Researcher: The target is NAD kinase (nadK) from Syntrophomonas wolfei subsp. wolfei: MKIILVNNRFKENTEKKAQEIAGQLSALNVEVIIDNGLDEPYAGTVDFIMVLGGDGTMLRAARRYGQRAIPVLGVNMGTVGFLSNIEINELAEYLPLILREEYSLEARMMLEVAVFQQQSLLTRVFCLNELLLRSNSPRMLSFALEISGQKLEPYRGDGLIVSTTTGSTAYSLSAGGPIADPQLDAFIVTPVASHIINKRPLVVSPEREISLHLLEEREAIIGIDGQIKMDFGAENRVLIKRAPHPLLMVNLKAKPFFTSIDRSLQRQ

The starting binder is an antibody Fv: VH: EVQLVQSGAEVKKPGASVKVSCKASGYTFDDYAIHWVRQAPGQGLEWIGGINTKTGDTYYRRKFEGRVTMTADTSTSTVYMELSSLRSEDTAVYYCARDESYFDYMSGTFDYWGQGTLVTVSS VL: DVQVTQSPSSLSASVGDRVTITCRSSQSLVYSEGSTKLSWYLHKPGKAPQLLIYDVSRRLSGVPDRFSGSGSGTDFTLTISSLQPEDFATYYCMQAYDFPITFGQGTKVEIK

Predicted structure:
Amino acid sequence: MKIILVNNRFKENTEKKAQEIAGQLSALNVEVIIDNGLDEPYAGTVDFIMVLGGDGTMLRAARRYGQRAIPVLGVNMGTVGFLSNIEINELAEYLPLILREEYSLEARMMLEVAVFQQQSLLTRVFCLNELLLRSNSPRMLSFALEISGQKLEPYRGDGLIVSTTTGSTAYSLSAGGPIADPQLDAFIVTPVASHIINKRPLVVSPEREISLHLLEEREAIIGIDGQIKMDFGAENRVLIKRAPHPLLMVNLKAKPFFTSIDRSLQRQ
Amino acid sequence: EVQLVQSGAEVKKPGASVKVSCKASGYTFDDYAIHWVRQAPGQGLEWIGGINTKTGDTYYRRKFEGRVTMTADTSTSTVYMELSSLRSEDTAVYYCARDESYFDYMSGTFDYWGQGTLVTVSS
Amino acid sequence: DVQVTQSPSSLSASVGDRVTITCRSSQSLVYSEGSTKLSWYLHKPGKAPQLLIYDVSRRLSGVPDRFSGSGSGTDFTLTISSLQPEDFATYYCMQAYDFPITFGQGTKVEIK
Repeated sequence: MKIILVNNRFKENTEKKAQEIAGQLSALNVEVIIDNGLDEPYAGTVDFIMVLGGDGTMLRAARRYGQRAIPVLGVNMGTVGFLSNIEINELAEYLPLILREEYSLEARMMLEVAVFQQQSLLTRVFCLNELLLRSNSPRMLSFALEISGQKLEPYRGDGLIVSTTTGSTAYSLSAGGPIADPQLDAFIVTPVASHIINKRPLVVSPEREISLHLLEEREAIIGIDGQIKMDFGAENRVLIKRAPHPLLMVNLKAKPFFTSIDRSLQRQ
Repeated sequence: EVQLVQSGAEVKKPGASVKVSCKASGYTFDDYAIHWVRQAPGQGLEWIGGINTKTGDTYYRRKFEGRVTMTADTSTSTVYMELSSLRSEDTAVYYCARDESYFDYMSGTFDYWGQGTLVTVSS
Repeated sequence: DVQVTQSPSSLSASVGDRVTITCRSSQSLVYSEGSTKLSWYLHKPGKAPQLLIYDVSRRLSGVPDRFSGSGSGTDFTLTISSLQPEDFATYYCMQAYDFPITFGQGTKVEIK
């Protein structure tokens, strides 16, 4: 059995803990690849991914490995998260179940994001939570949203969020979007500080194709999962689709989504 | 409007402790970590440590470990830095600064700063 | 610990001059997915530091376009294309690639 162990090296003692866990797994004849974000993603065949950290570390794992249909377990090393399943102090208890593959999987929709300059593809990335289009100046953006070729009335404001249902509790929530059941496949399109009074959040079929471009020359940024930033200008266009594969999240311990919402809402 | 408002200047004797507050407003408090940076007279900027307000995790520069404690109170949107066993070398202006975070990820960019708190340690 | 070293430690210039400040790190600051964890700050006595440039070359919203950042890997430059009276200050680079976060020693830009 070969496992990727994804860690967050910025958190104190996380690197030491990852090495400890790798040693424990090696003693059980499990081959371990540590991914601390510094090297290219491991390209070889693996059976399981274990994420040591919070939701931000899970997001990096999803972007790197989510299209490979490999089970991913979130192991929380801190406080409250939506994407972790077990706590670090519980890992030894659940390890036999992991090795025997005695767990269920929950599929989480991902976004495929393609950024163009004029007609040329600049980059293609995947994300679990959201794409954020936002202004990079004191001035508002004026931009066009198209859904499967259908042009909506122009947007004017600070930006727009295109989120998965998993991302509904992240930036989309703060911008006034709905909380969505992460078992649903959908896009959630949430305006950011819209100047246009009738621009409400939209829930959109995952079969749709979403396109964004600026209507005026402005400095803007595309943010991916709150962690990747790309310049975005009048010569650019972004295309958003459902990714070919969902993230396959391991469920070892019951963590009912709806009861966990109260912890997230208390921070608002 | 984003603001970080710090508590007022303090005068302390060697061996005492100081607790500086940093009250945030105008943004979602737990979307940003808070770091503390000081400048002693005639010196450059020195990072002391930080706290991820969403996770509660703290990060301290080694020279301050054992003497510094950072805490966050989400109900008041306030971060505190306590520095104990004060020495004359701790005389400095202490700044808080926010760092955009996304759960346990931190951008490492200090986009807004508090006004600074002068701490003077003298006998 | 990752060290960053600025050059020069001070300089004298006139309004309208082009000013160049360099920052060199002890190791690469390239982080995952292409982010480079180097930023530049302006600091005047009695005032809080102000962020100018992050991720090497990205101007913070509201920062004048006379400020620009460049570089890659270990070598970075802040350029002020036409110095203004309000630009006389001390400038710091900062790395946030790894903890502890560290600043350069500063570059004081003074009136000639």

Where does it sit?

Modeller: Structures and binding changes here all come from computer prediction, with nothing measured at the bench. H: and L: mark the antibody's heavy and light chains, each numbered sequentially, and target residues have no prefix.

In CDR-H3, H:Tyr102 lies against Leu59, Ala170 and Tyr171, while H:Asp104 hydrogen-bonds to the Gly54 to Thr57 stretch. Around them, salt bridges join H:Asp30 to Arg267, H:Asp57 to Lys11, H:Glu100 to Lys229, L:Glu33 to Arg63 and L:Arg58 to Asp231. Each trial is compared with the parent, the best design up to that point.

Researcher: What happens with H:Met106Phe, L:Ser32Thr and L:Ser61Phe together?

Modeller: They are predicted to impair binding. H:Phe106 reaches Lys11, whereas the methionine has no steady partner. L:Thr32 adds hydrogen bonds to Gly37 and Arg64, and L:Phe61 extends the serine's contact with Ser137 to Pro138. However, the antibody shifts, losing its salt bridges to Lys11 and Lys229. Those losses may outweigh the gains, though no single mutation can be blamed.

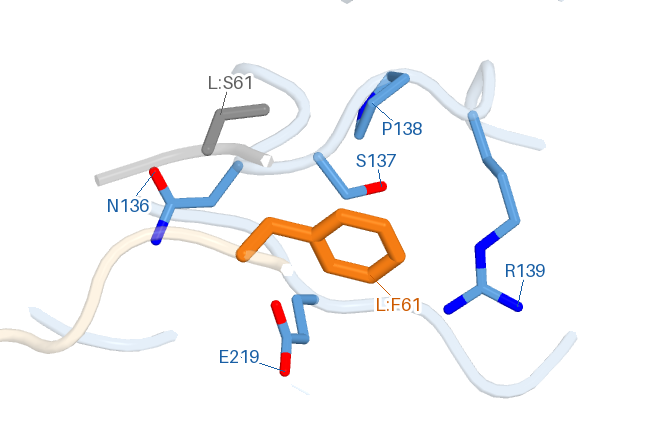
L:Ser61Phe beside Ser137 and Pro138, with the old side chain gray, the new one orange and target residues blue. These views use one predicted model apiece and draw its polar contacts as dashes; only those that persist from model to model count as bonds in the text.

Researcher: And L:Ser32Thr paired with L:Glu33Ser?

Modeller: The modelled interaction gets much weaker. In the parent's CDR-L1, L:Ser32 rests on Gly37, and L:Glu33 pairs with Arg63 while touching Ile228. Serine has neither glutamate's charge nor its reach, a plausible cause, but the variant cannot be placed reliably enough to read its contacts.

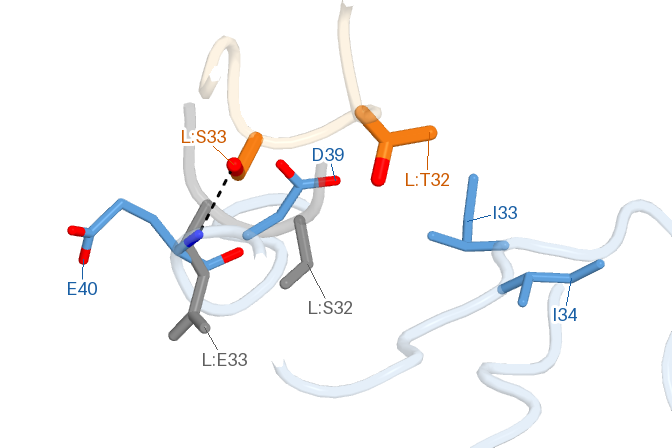
L:Glu33Ser and L:Ser32Thr, with the old binder laid onto the new pose, near Ile33, Ile34, Asp39 and Glu40.

Researcher: What about H:Met106Glu alone?

Modeller: It is predicted to impair binding severely. This CDR-H3 methionine has no consistent target contact, and the variant's placement is uncertain, so contacts don't explain the result. A charge here might disturb the loop's shape.

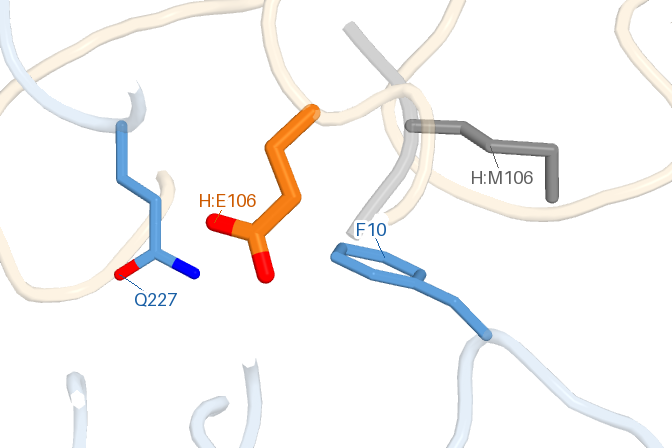
H:Met106Glu with Phe10 and Gln227.

Researcher: In CDR-L3, what does L:Tyr97Asn do?

Modeller: Predicted binding is essentially unchanged. The tyrosine leans on Leu38, while asparagine only grazes Leu38 and Arg9. New hydrogen bonds from CDR-H3 to Arg9 and Gln227 may offset lost salt bridges to Lys11 and Lys229.

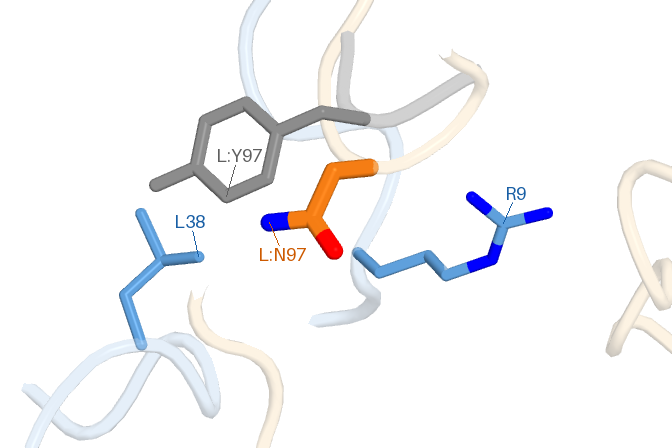
L:Tyr97Asn beside Arg9 and Leu38.

Researcher: And L:Tyr97Val?

Modeller: With valine, the modelled interaction gets weaker. Its backbone hydrogen-bonds to Arg9, and H:Tyr59 gains contact with Phe10, but these apparently fail to make up for the ring's packing against Leu38.

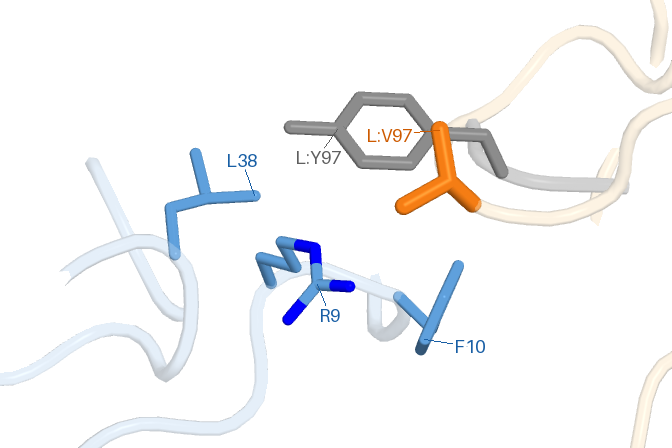
L:Tyr97Val with Arg9, Phe10 and Leu38.

Researcher: How does L:Tyr97Thr compare?

Modeller: It is predicted to improve binding slightly, and this variant becomes the parent. Threonine only brushes Arg9 and Leu38. Elsewhere, L:Tyr31 meets Gly37, L:Ser32 bonds to the Asp39 backbone and the H:Met106 backbone bonds to Arg9, while heavy-chain contacts with Lys11 drop away. Threonine resembles valine in shape but carries a hydroxyl, so the series suggests that a small side chain here does better when polar.

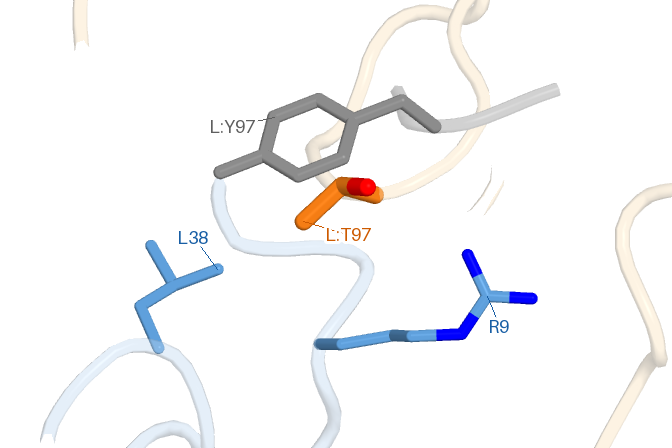
L:Tyr97Thr next to Arg9 and Leu38.

Researcher: What is the effect of H:Lys54Tyr in CDR-H2?

Modeller: The modelled interaction gets stronger, and the mutation is carried forward. The lysine has no stable contact in this parent, whereas the tyrosine's backbone hydrogen-bonds to Arg267. H:Asp57 and H:Tyr59 regain Lys11, although some backbone bonds to Arg9 go. Since the new bond doesn't use the ring, the benefit may come from removing a positive charge near the arginine.

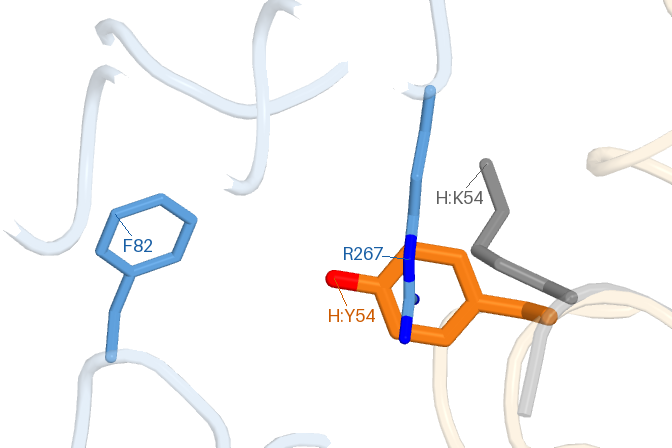
H:Lys54Tyr with Phe82 and Arg267.

Researcher: And H:Asp30Tyr with L:Lys37His?

Modeller: That pair is predicted to impair binding. In CDR-H1, H:Asp30 hardly reaches Arg267 in this parent, while tyrosine lies along Gln266 to Gln268 and bonds to the backbone there. L:His37 skims Phe10, where lysine has no regular contact. But H:Tyr54 loses its bond to Arg267, and H:Tyr59 and H:Met106 leave Phe10. The new contacts may cost more useful ones, with each mutation's share unresolved.

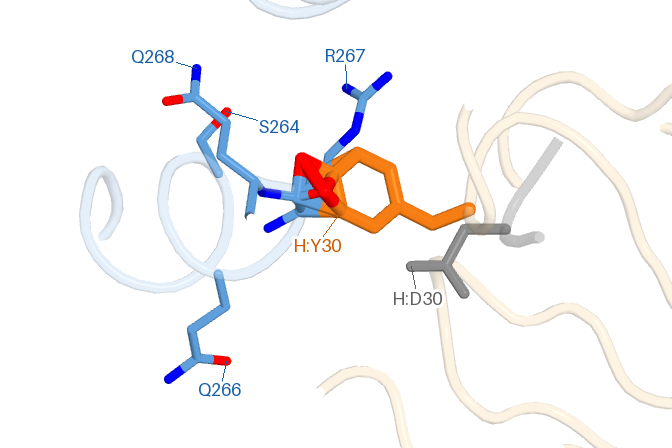
H:Asp30Tyr alongside Gln266, Arg267 and Gln268.

Researcher: What comes of L:Phe99Tyr and L:Ile101Leu?

Modeller: The modelled interaction holds about level, so the parent stays. Both original CDR-L3 residues press against Phe10, and L:Phe99 also meets Glu12. Tyrosine keeps only a glancing contact with Phe10, and leucine has no steady one. Gains elsewhere, including a hydrogen bond from H:Asp104 to Asn8, may compensate.

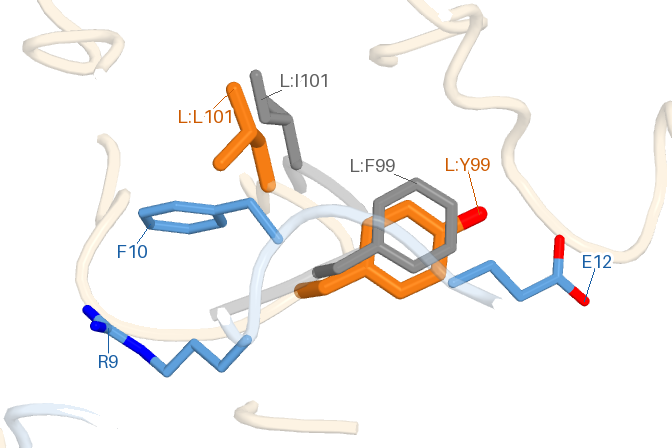
L:Phe99Tyr and L:Ile101Leu with Arg9, Phe10 and Glu12.

Researcher: How about H:Tyr102Ser with L:Lys37Gln?

Modeller: Together they weaken the modelled interaction. H:Tyr102 fits among Leu59, Ala170, Tyr171, Asp225 and Gly226 and hydrogen-bonds to Asn129 and Glu130. Serine retains only Gly226. L:Gln37 gains a hydrogen bond to Arg9, so emptying the tyrosine's pocket is the likelier cause, though this trial doesn't isolate it.

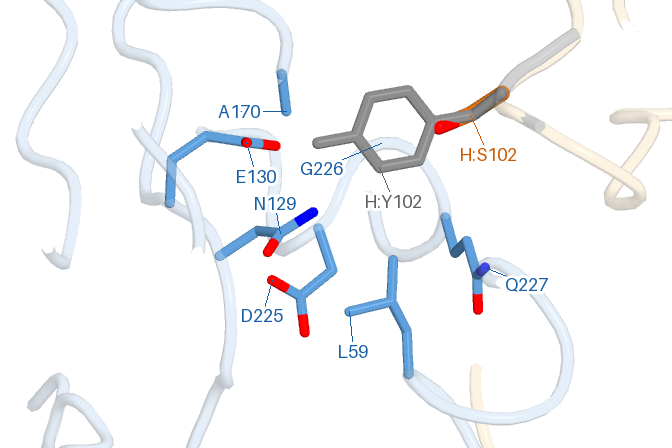
H:Tyr102Ser among Leu59, Asn129, Glu130, Ala170 and Gly226.

Researcher: And L:Lys37Tyr with L:Asp98His?

Modeller: These are predicted to improve binding greatly, and both enter the parent. L:Tyr37 lies against Arg9, giving an unengaged CDR-L1 position a partner. L:His98 gives up the aspartate's salt bridge with Arg9 and rests on Leu38. Nearby, L:Tyr31 gains Arg9 and Asn36, although H:Glu100 loses its bridge to Lys229. Aromatic rings pack well against both arginine and leucine, which may suit this patch better than charge pairing does. The credit belongs to the pair.

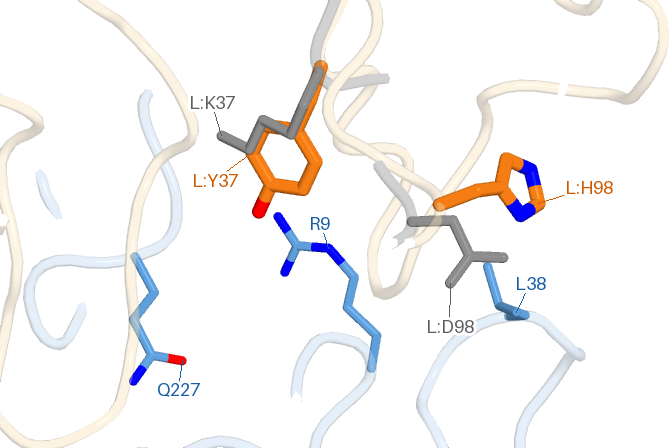
L:Asp98His and L:Lys37Tyr with Arg9, Leu38 and Gln227.

Researcher: What does L:Asp55Glu do in CDR-L2?

Modeller: It leaves predicted binding much the same and isn't kept. The longer glutamate forms a salt bridge with Lys229, which aspartate scarcely reaches. Meanwhile H:Met106 loses Phe10 and L:Tyr31 loses Arg9, possibly cancelling the gain.

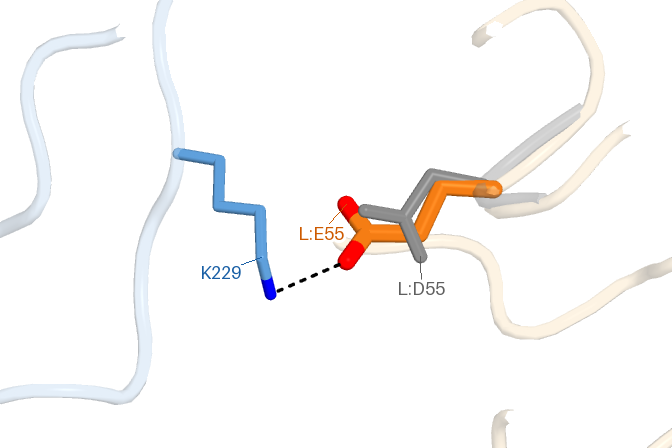
L:Asp55Glu beside Lys229.

Researcher: And L:Ser32Thr by itself?

Modeller: There is no appreciable change in the modelled interaction, so serine stays. Either residue bonds backbone to backbone with Gly37, touches Arg60 and hydrogen-bonds to Arg64. This points toward the accompanying mutations as the trouble in the earlier L:Ser32Thr trials, although their parent is different.

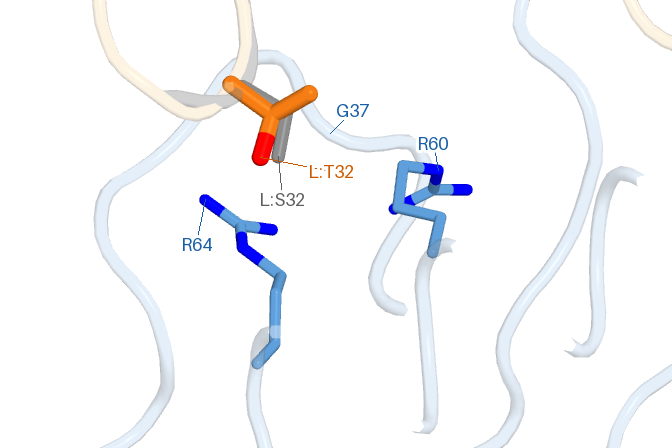
L:Ser32Thr with Gly37, Arg60 and Arg64.

Researcher: What happens with H:Asp104Asn?

Modeller: The modelled interaction gets far weaker. The aspartate hydrogen-bonds to the backbones of Gly54, Gly56 and Thr57 and to the Thr57 side chain. Asparagine holds no lasting contact, and H:Tyr102 also loses Leu59, Asn129 and Glu130. Clustered backbone NH groups often cradle an anion, so this site probably needs the charge, which a similarly sized amide cannot supply.

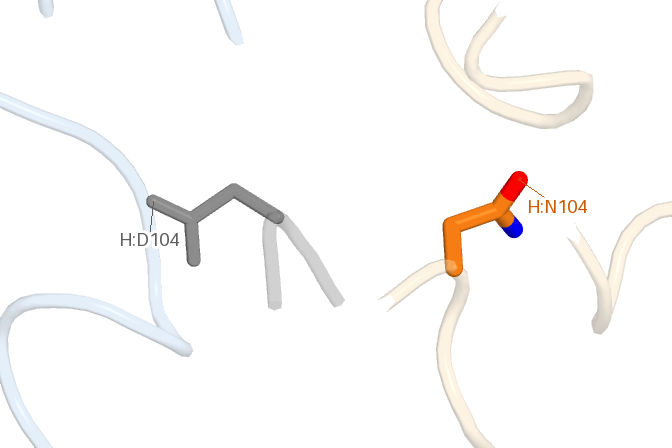
H:Asp104Asn, with the old binder laid onto the new pose and no target residue close enough to draw.

Researcher: Which design ranks highest overall?

Modeller: The one carrying H:Lys54Tyr, L:Lys37Tyr, L:Tyr97Thr and L:Asp98His. It is predicted to bind far better than the start, with a confidently modelled interface.

Its sequence is: VH: EVQLVQSGAEVKKPGASVKVSCKASGYTFDDYAIHWVRQAPGQGLEWIGGINTYTGDTYYRRKFEGRVTMTADTSTSTVYMELSSLRSEDTAVYYCARDESYFDYMSGTFDYWGQGTLVTVSS VL: DVQVTQSPSSLSASVGDRVTITCRSSQSLVYSEGSTYLSWYLHKPGKAPQLLIYDVSRRLSGVPDRFSGSGSGTDFTLTISSLQPEDFATYYCMQATHFPITFGQGTKVEIK

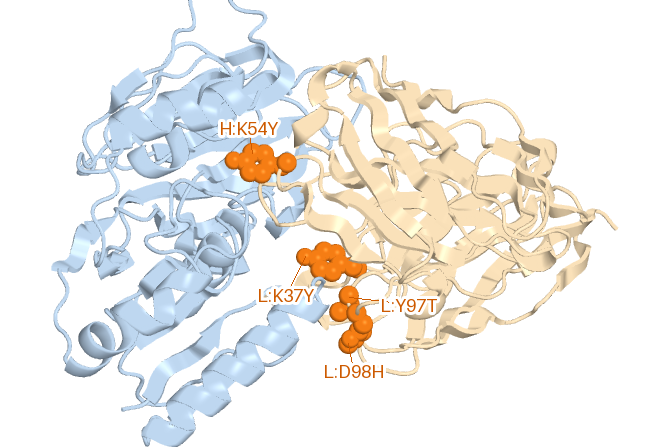
The whole final complex, with the target pale blue, the binder pale orange and side chains that differ from the start as orange spheres.

Researcher: So what does this target want from a binder?

Modeller: The predictions favor a CDR-H3 anchored by a carboxylate at H:104 against Gly54 to Thr57 and, less directly shown, a tyrosine at H:102 that both packs and hydrogen-bonds. Around Arg9 and Leu38, they favor L:Tyr37 and L:His98 together, with a slight preference for threonine at L:97. Near Arg267, tyrosine suits H:54 better than lysine. The acid at L:33 is probably worth keeping opposite Arg63.

They argue against neutralizing H:Asp104, shrinking H:Tyr102, or placing glutamate at H:106 or valine at L:97. They also discourage judging a mutation by its own new contacts, because extra packing or a new salt bridge can come with losses elsewhere in the interface.